# Tuning a nanobody against an Xcc1710-like protein

The target was the Xcc1710-like domain-containing protein from Gammaproteobacteria bacterium SG8_31.

Target sequence: MTLDQPSNVNLITAVSPGEIRVGERVIRTSVIIGTRDIIPDWPVASMQRIDETDIAPVLELEPEILLLGSGRQLVFPRQEIYGQVLGRNVGLEVMDTAAACRTFNILAAEGRRVAAALILD

Starting nanobody, numbered sequentially: QVQLQESGGGLVQAGGSLRLSCAASGNISIILYTGWYRQAPGKEREFVASILIFGSTNYADSVKGRFTISRDNAKNTVYLQMNSLKPEDTAVYYCAVRDAEGLGFGGEPDYWGQGTQVTVSS

Folding the sequences together gives this model.
């Protein structure tokens, strides 16, 4: 690593069907990953069933940008989710989970407070 | 793949403005992230500004309020409007992208432009 980053900044090192690696940790459930936080066992299995209560803990990380990974396929959430996130002045980017994982690392390297809420389906 | 062409650099006096352009060709619908970076002589390359596929932006503290990143999807072009330029902004400016199809997980973009020189005279 060529950048001087805090030693406890999360880096997503791999993604595959059913699995996300953050550093040495292997995660096999939907997960919320912030710059310094991992909240495992996020109880969201699909974008179709997501609601405002699922998003609330992500917003408590006080991110500047939320990457919402919809699983293996790109699926957009309901308009109420956009309203909830944008109403807190948080940027919202929706992409499939693999793309969200790859994007998280670039944003973290920018020094931006980023949270990735990743559906693993 | 994605090919990037920067333009708009040049010589300008302090307090002046320039608008840089980064024209992308190839699979534009798969570009997730476009960033502007700069490298001054004797210094490491540093982040300047970025824009994500759905419009979220970020700026380095040193340029916040003076620089604005924007995108024109019809032209596949990302712009960096640089106002109130200072001699400290003198550098080669690079655009860079991360696409959706890449395999890398590093903190660096996948593709880089050739760079365009910006020189701000005092």
């Amino acid at each position: 690593m060529t950048l001087d980053q805090p030693s406890n900044v999360n880096l997503i090192t791999a993604v595959s069907p059913g699995e996300i690696r953050v550093g040495e940790r292997v995660i096999r459930t939907s997960v919320i990953i912030g710059t310094r936080d991992i909240i495992p066992d996020w109880p969201v299995a699909s974008m179709q069933r997501i609601d405002e209560t699922d998003i609330a803990p992500v917003l408590e990380l006080e991110p500047e940008i939320l990457l919402l990974g919809s699983g293996r396929q790109l699926v957009f959430p309901r308009q109420e989710i956009y309203g909830q996130v944008l109403g807190r002045n948080v940027g919202l980017e929706v992409m499939d989970t693999a793309a969200a994982c790859r994007t998280f690392n670039i944003l973290a390297a920018e020094g931006r407070r980023v949270a990735a809420a990743l559906i693993l389906d | 793949q994605v090919q990037l062409q920067e333009s708009g650099g040049g010589l300008v006096q302090a307090g002046g403005s320039l608008r840089l352009s980064c024209a992308a060709s190839g699979n534009i619908s798969i570009i997730l992230y476009t960033g502007w970076y700069r490298q001054a002589p004797g210094k490491e390359r540093e982040f300047v500004a970025s824009i994500l596929i759905f419009g979220s932006t970020n700026y380095a503290d040193s340029v916040k309020g003076r620089f604005t990143i924007s995108r024109d999807n019809a032209k596949n072009t990302v712009y960096l409007q640089m106002n109130s330029l200072k001699p400290e902004d003198t550098a080669v400016y690079y655009c860079a992208v991360r696409d959706a199809e890449g395999l890398g997980f590093g903190g660096e973009p996948d593709y880089w432009g050739q760079g365009t020189q910006v020189t701000v005279s005092s």

All structures and binding outcomes here were computed rather than measured.

## CDR2 and the CDR3 phenylalanine

The first variant changed L to E at position 52, in the binder's CDR2, where leucine rested against target I65, E93 and L107. Against its parent, the starting design, it lost heavily on predicted affinity. No reliable pose emerged, probably because a negative charge suited neither the hydrophobic neighbours nor the acidic E93.

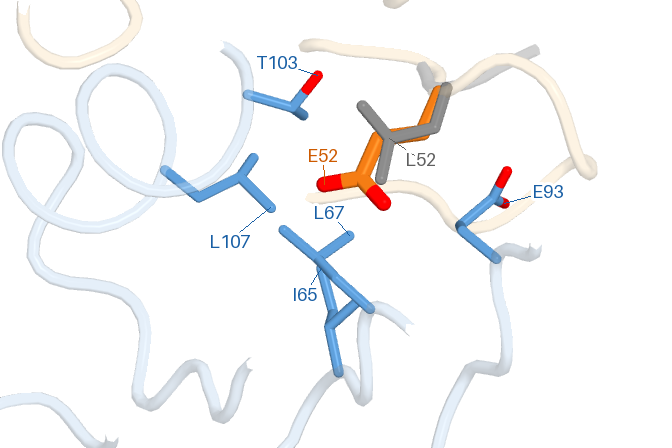
L to E at position 52, overlaid on the parent's pose, with the old side chain gray, the new one orange and target residues, including I65, E93 and L107, blue. The close-ups each come from a single predicted structure, whose polar contacts are dashed; the description keeps to bonds found in a majority of the models.

Next came G to R at position 55 with F to Y at position 105. The glycine's backbone hydrogen-bonded to target E93, while the CDR3 phenylalanine lay against target I12 through V15, C101 and R102. The pair was predicted to render the binder far less potent. Either arginine's bulk or tyrosine's hydroxyl could have disturbed a close fit.

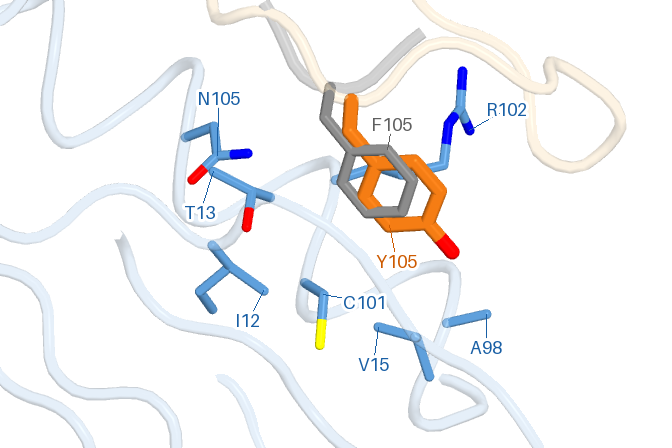
F to Y at position 105, with target residues including I12, V15 and R102.

F to Y at position 105 was then paired with S to N at position 56, whose serine hydrogen-bonded to target E93 through both backbone and side chain. For this variant, predicted binding deteriorated sharply. The shared tyrosine was a suspect, but it was never tested alone.

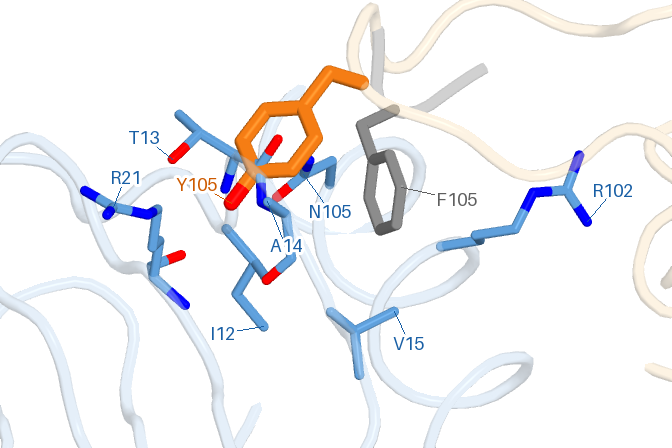
F to Y at position 105 on the parent's pose, near target I12 through V15 and R102.

## Around target L107 and E110

In CDR1, binder Y33 leaned on target I106, L107 and E110 and hydrogen-bonded to E110. Y to F at position 33 came with E to Y at position 108, which only grazed target I106. For this pair, computed binding was much lower. Losing the hydrogen bond was a plausible cause, though position 108 may have contributed.

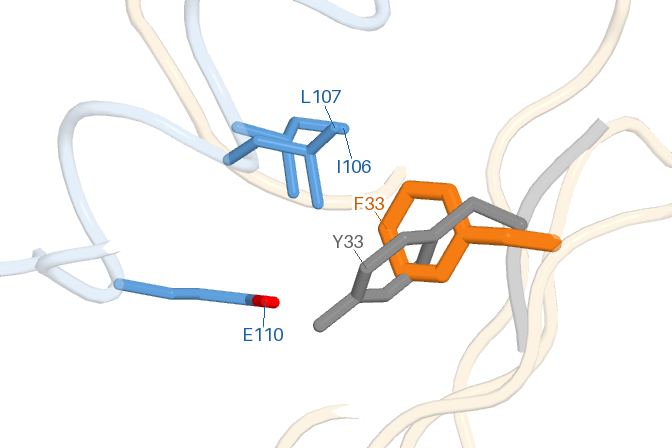
Y to F at position 33, with target I106, L107 and E110.

Another variant combined Y to R at position 33 with G to S at position 106, a glycine that brushed target N105 and I106. Grafting these onto the parent greatly loosened its modelled grip. Arginine could in principle pair with target E110, but may have been a poor substitute for a flat ring.

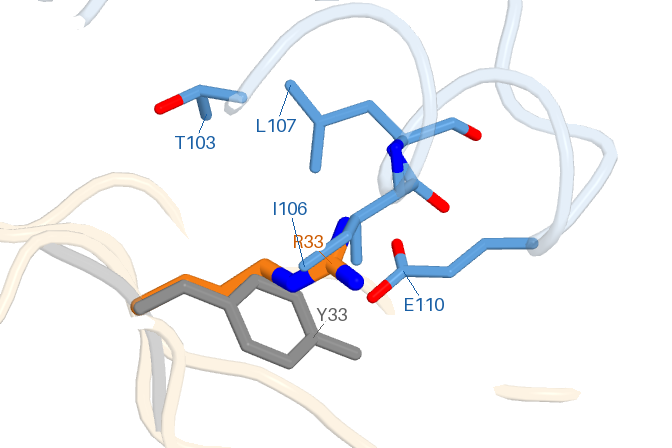
Y to R at position 33 on the parent's pose, with target T103, I106, L107 and E110.

Y to W at position 33 was tried with E to D at position 101, which lay at the fringe of target R102. After these mutations, predicted affinity was far lower. Tryptophan is larger than tyrosine and lacks its hydroxyl, either of which might have mattered, as might the aspartate.

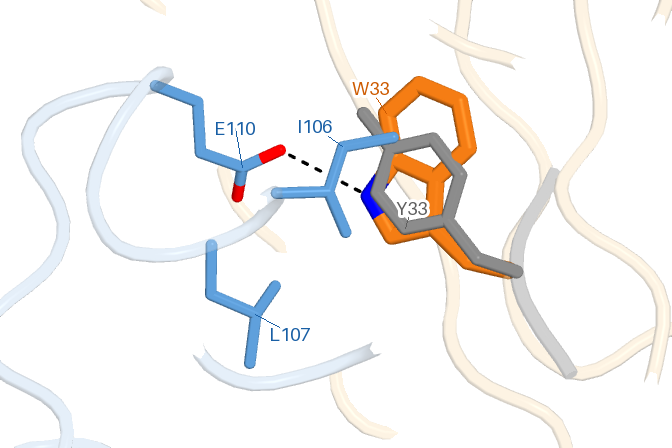
Y to W at position 33, with target I106, L107 and E110.

L to D at position 52 returned to the leucine beside target I65, E93 and L107. Against the parent, still the starting design, it lost badly on predicted affinity. Like glutamate, aspartate probably traded hydrophobic packing for repulsion from E93.

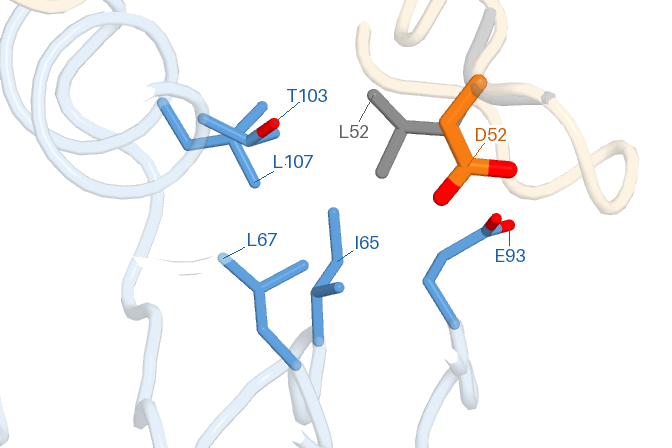
L to D at position 52 on the parent's pose, near target I65, E93 and L107.

## CDR3 along the target's R102 helix

R to I at position 98 replaced an arginine that touched target R102 and I106 and hydrogen-bonded to the R102 backbone, holding two positive charges close together. The mutation was predicted to make the binder more potent, and this variant became the parent. Isoleucine kept the I106 contact, binder P109 joined it there, and binder F54 reached target V94, while binder F105 lost target A14. Relief of charge repulsion likely outweighed the lost hydrogen bond.

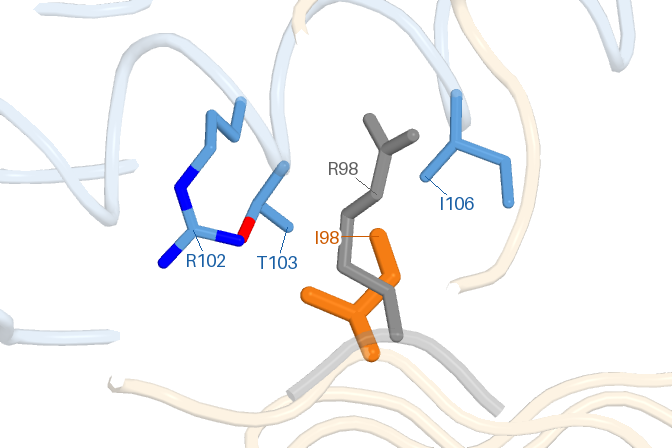
R to I at position 98, with target R102, T103 and I106.

F to S at position 105 removed a ring that now sat against target T13, V15 and R102. For this variant, binding probably deteriorated, and the parent stayed. Serine only skimmed R102, and the backbone hydrogen bond to target N105 disappeared. It seemed too small to cover the same surface.

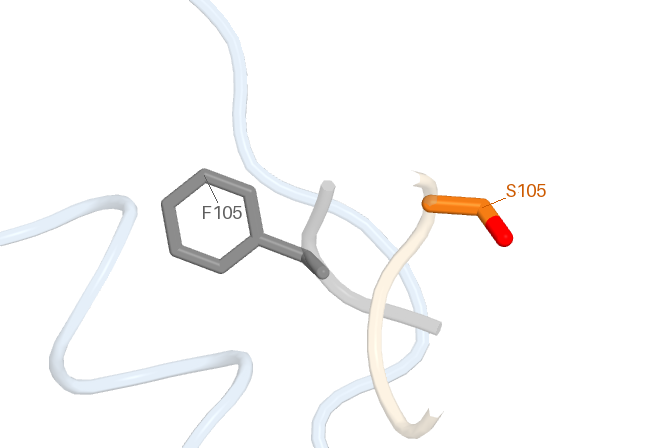
F to S at position 105, with the parent overlaid on the variant's pose and no target residue near enough to draw.

I to Q at position 98 put a neutral, polar side chain where isoleucine met target I106. Computed binding was higher, and the glutamine was carried forward. It still touched I106, and binder F105 gained target I12 and A14, although binder L32, F54 and D99 lost contacts with target A99, V94 and R102, respectively. These shifts did not clearly explain the gain, but both replacements at 98 avoided arginine's charge.

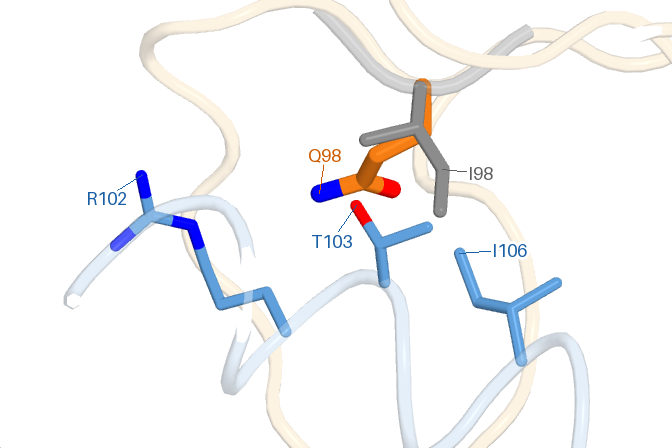
I to Q at position 98, with target R102, T103 and I106.

## The hydrophobic contacts of CDR2 and CDR3

Y replaced the leucine facing target I65, E93 and L107 in the next variant. Grafting L to Y at position 52 onto the parent severely loosened its predicted grip, leaving no dependable pose. Tyrosine is uncharged, so size or shape probably mattered here too.

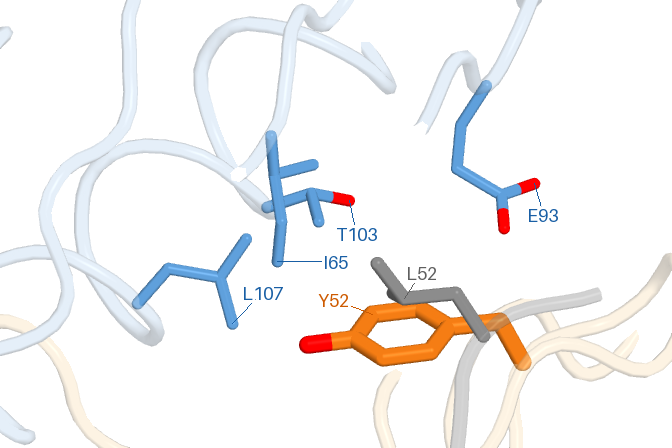
L to Y at position 52, with target I65, E93, T103 and L107.

L to Y at position 52 was then joined by F to W at position 105, enlarging the ring against target I12 through V15. After both, expected affinity was far lower. The tyrosine alone had done as much, so little could be learned about tryptophan.

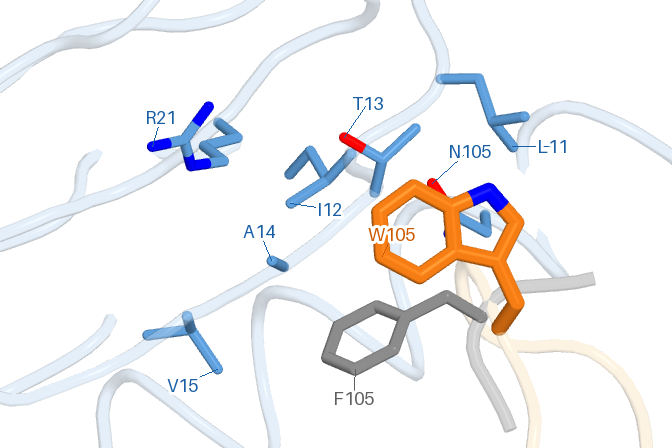
F to W at position 105 on the parent's pose, with target L11 through V15, R21 and N105.

## CDR1 and the target's N-terminus

L to Y at position 32 came with E to M at position 108. The leucine made only glancing contact with target M95, A99 and T103, as did the glutamate with target I106. This variant won on predicted affinity and became the parent. Binder Y32 settled against M95 and A99 and hydrogen-bonded to target D96. Binder M108, Y37 and R45 met target M1, and binder F54 regained target V94. Fuller packing at either mutated site could have explained the gain.

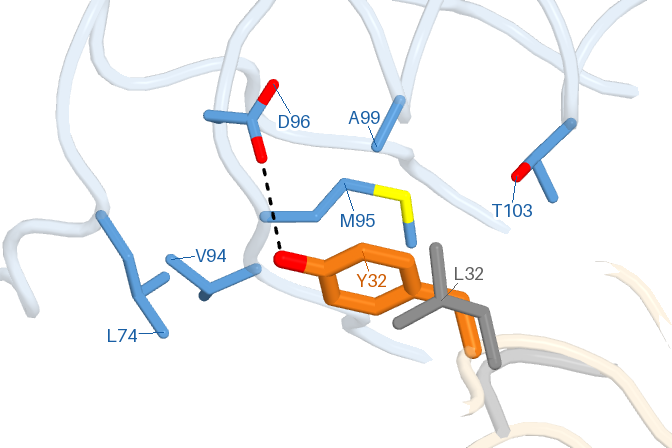
L to Y at position 32, near target M95, D96 and A99.

Y to D at position 33 replaced the ring on target I106, L107 and E110, while G to F at position 104 replaced a glycine that scarcely reached target R102. Together they were expected to render the binder much less potent. Aspartate may have repelled E110, or phenylalanine may have lacked room.

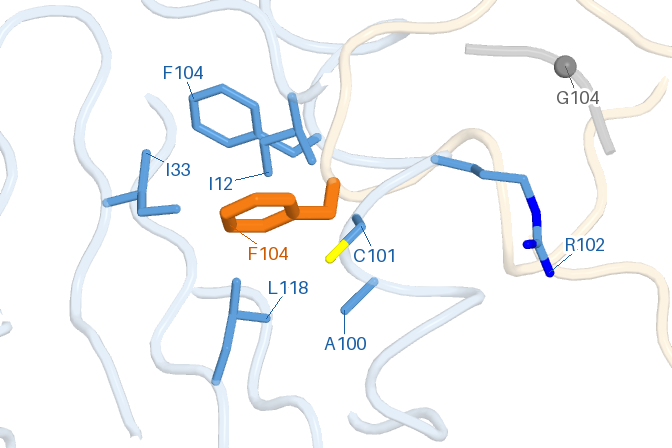
G to F at position 104 on the parent's pose, near target I12, C101 and R102.

## CDR2 and the target's glutamates

L to R at position 52 put a positive charge where leucine contacted target E93 and L107. For this variant, modelled binding deteriorated steeply, with no convincing pose. Even a charge complementary to E93 did not help, suggesting that the site preferred a compact, nonpolar side chain.

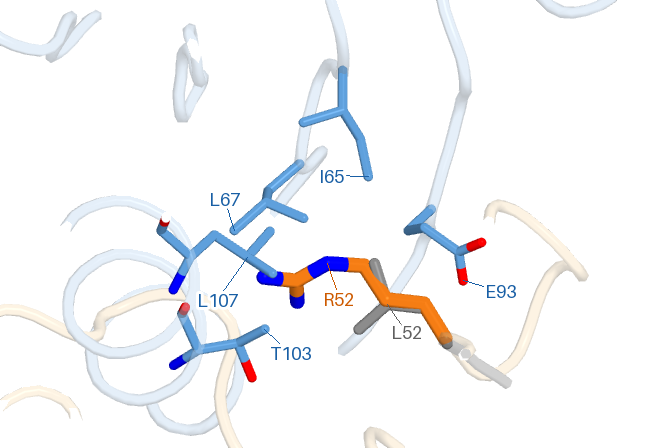
L to R at position 52 on the parent's pose, near target I65, E93 and L107.

N to E at position 58 changed an asparagine that hydrogen-bonded to target E110 and rested on target R112. Predicted binding was much lower, so the parent stayed. Charged glutamate cannot donate that hydrogen bond and probably repelled E110, despite the nearby arginine.

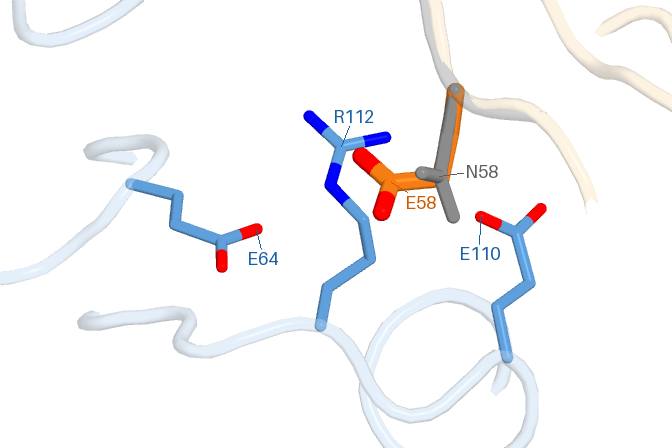
N to E at position 58 on the parent's pose, with target E64, E110 and R112.

## The edges of CDR1 and CDR3

Y to F at position 32 removed the hydroxyl beside target D96, and G to F at position 107 added a ring where glycine lightly touched target L3, N105, I106 and A109. After these mutations, predicted affinity was higher, and both were kept.

Binder F32 retained target M95 and A99 without the D96 bond, and binder F107 nestled among target Q5, P6, L11, N105 and A109. Binder M108 gained target L3, and a backbone bond to target R102 passed from binder A100 to L103. Binder Y37 and R45 left target M1, while binder E44 approached the like-charged target D4. The new ring's packing was a plausible source of the gain, but neither mutation was tested alone.

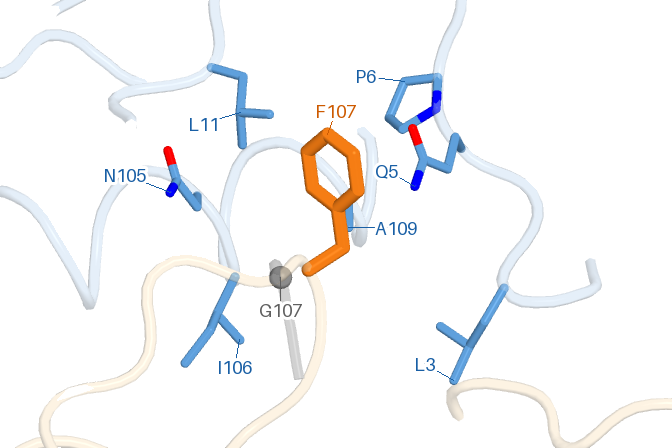
G to F at position 107, near target Q5, P6, L11, N105 and A109.

## What this target wants from a binder

That last variant was the best overall, with a confidently modelled interface and far better predicted binding than the start. It carried F32, Q98, F107 and M108.

Final sequence: QVQLQESGGGLVQAGGSLRLSCAASGNISIIFYTGWYRQAPGKEREFVASILIFGSTNYADSVKGRFTISRDNAKNTVYLQMNSLKPEDTAVYYCAVQDAEGLGFGFMPDYWGQGTQVTVSS

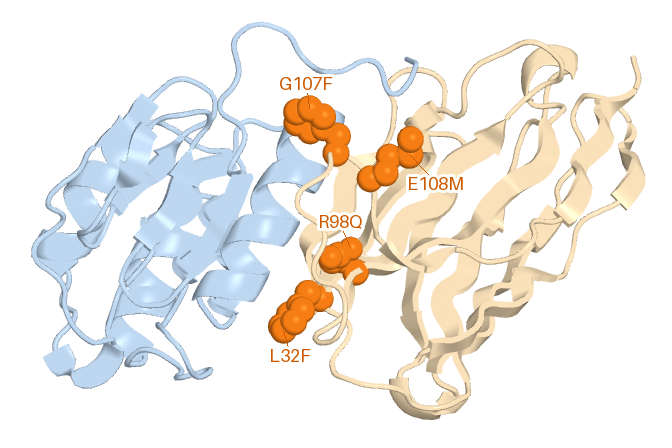
The final complex, with the target pale blue, the binder pale orange and side chains that differ from the start as orange spheres.

The predictions favored keeping a compact hydrophobic leucine at binder position 52, a neutral hydrogen-bond donor at 58 and a phenylalanine at 105. They also pointed to tyrosine at 33, although it was only ever changed alongside another residue. Binder S50, Y33 and N58 all hydrogen-bonded to target E110, while the backbone of binder residues 54 to 56 held target E93.

Around that core, the predictions favored an uncharged residue at 98, with glutamine ahead of isoleucine. In paired mutations, they also favored aromatic rings at 32 and 107 and methionine at 108, all sites that began with little contact. They argued against charge or a bulky ring at 52, an acid facing target E110, a positive charge at 98 beside target R102, and a small side chain at 105.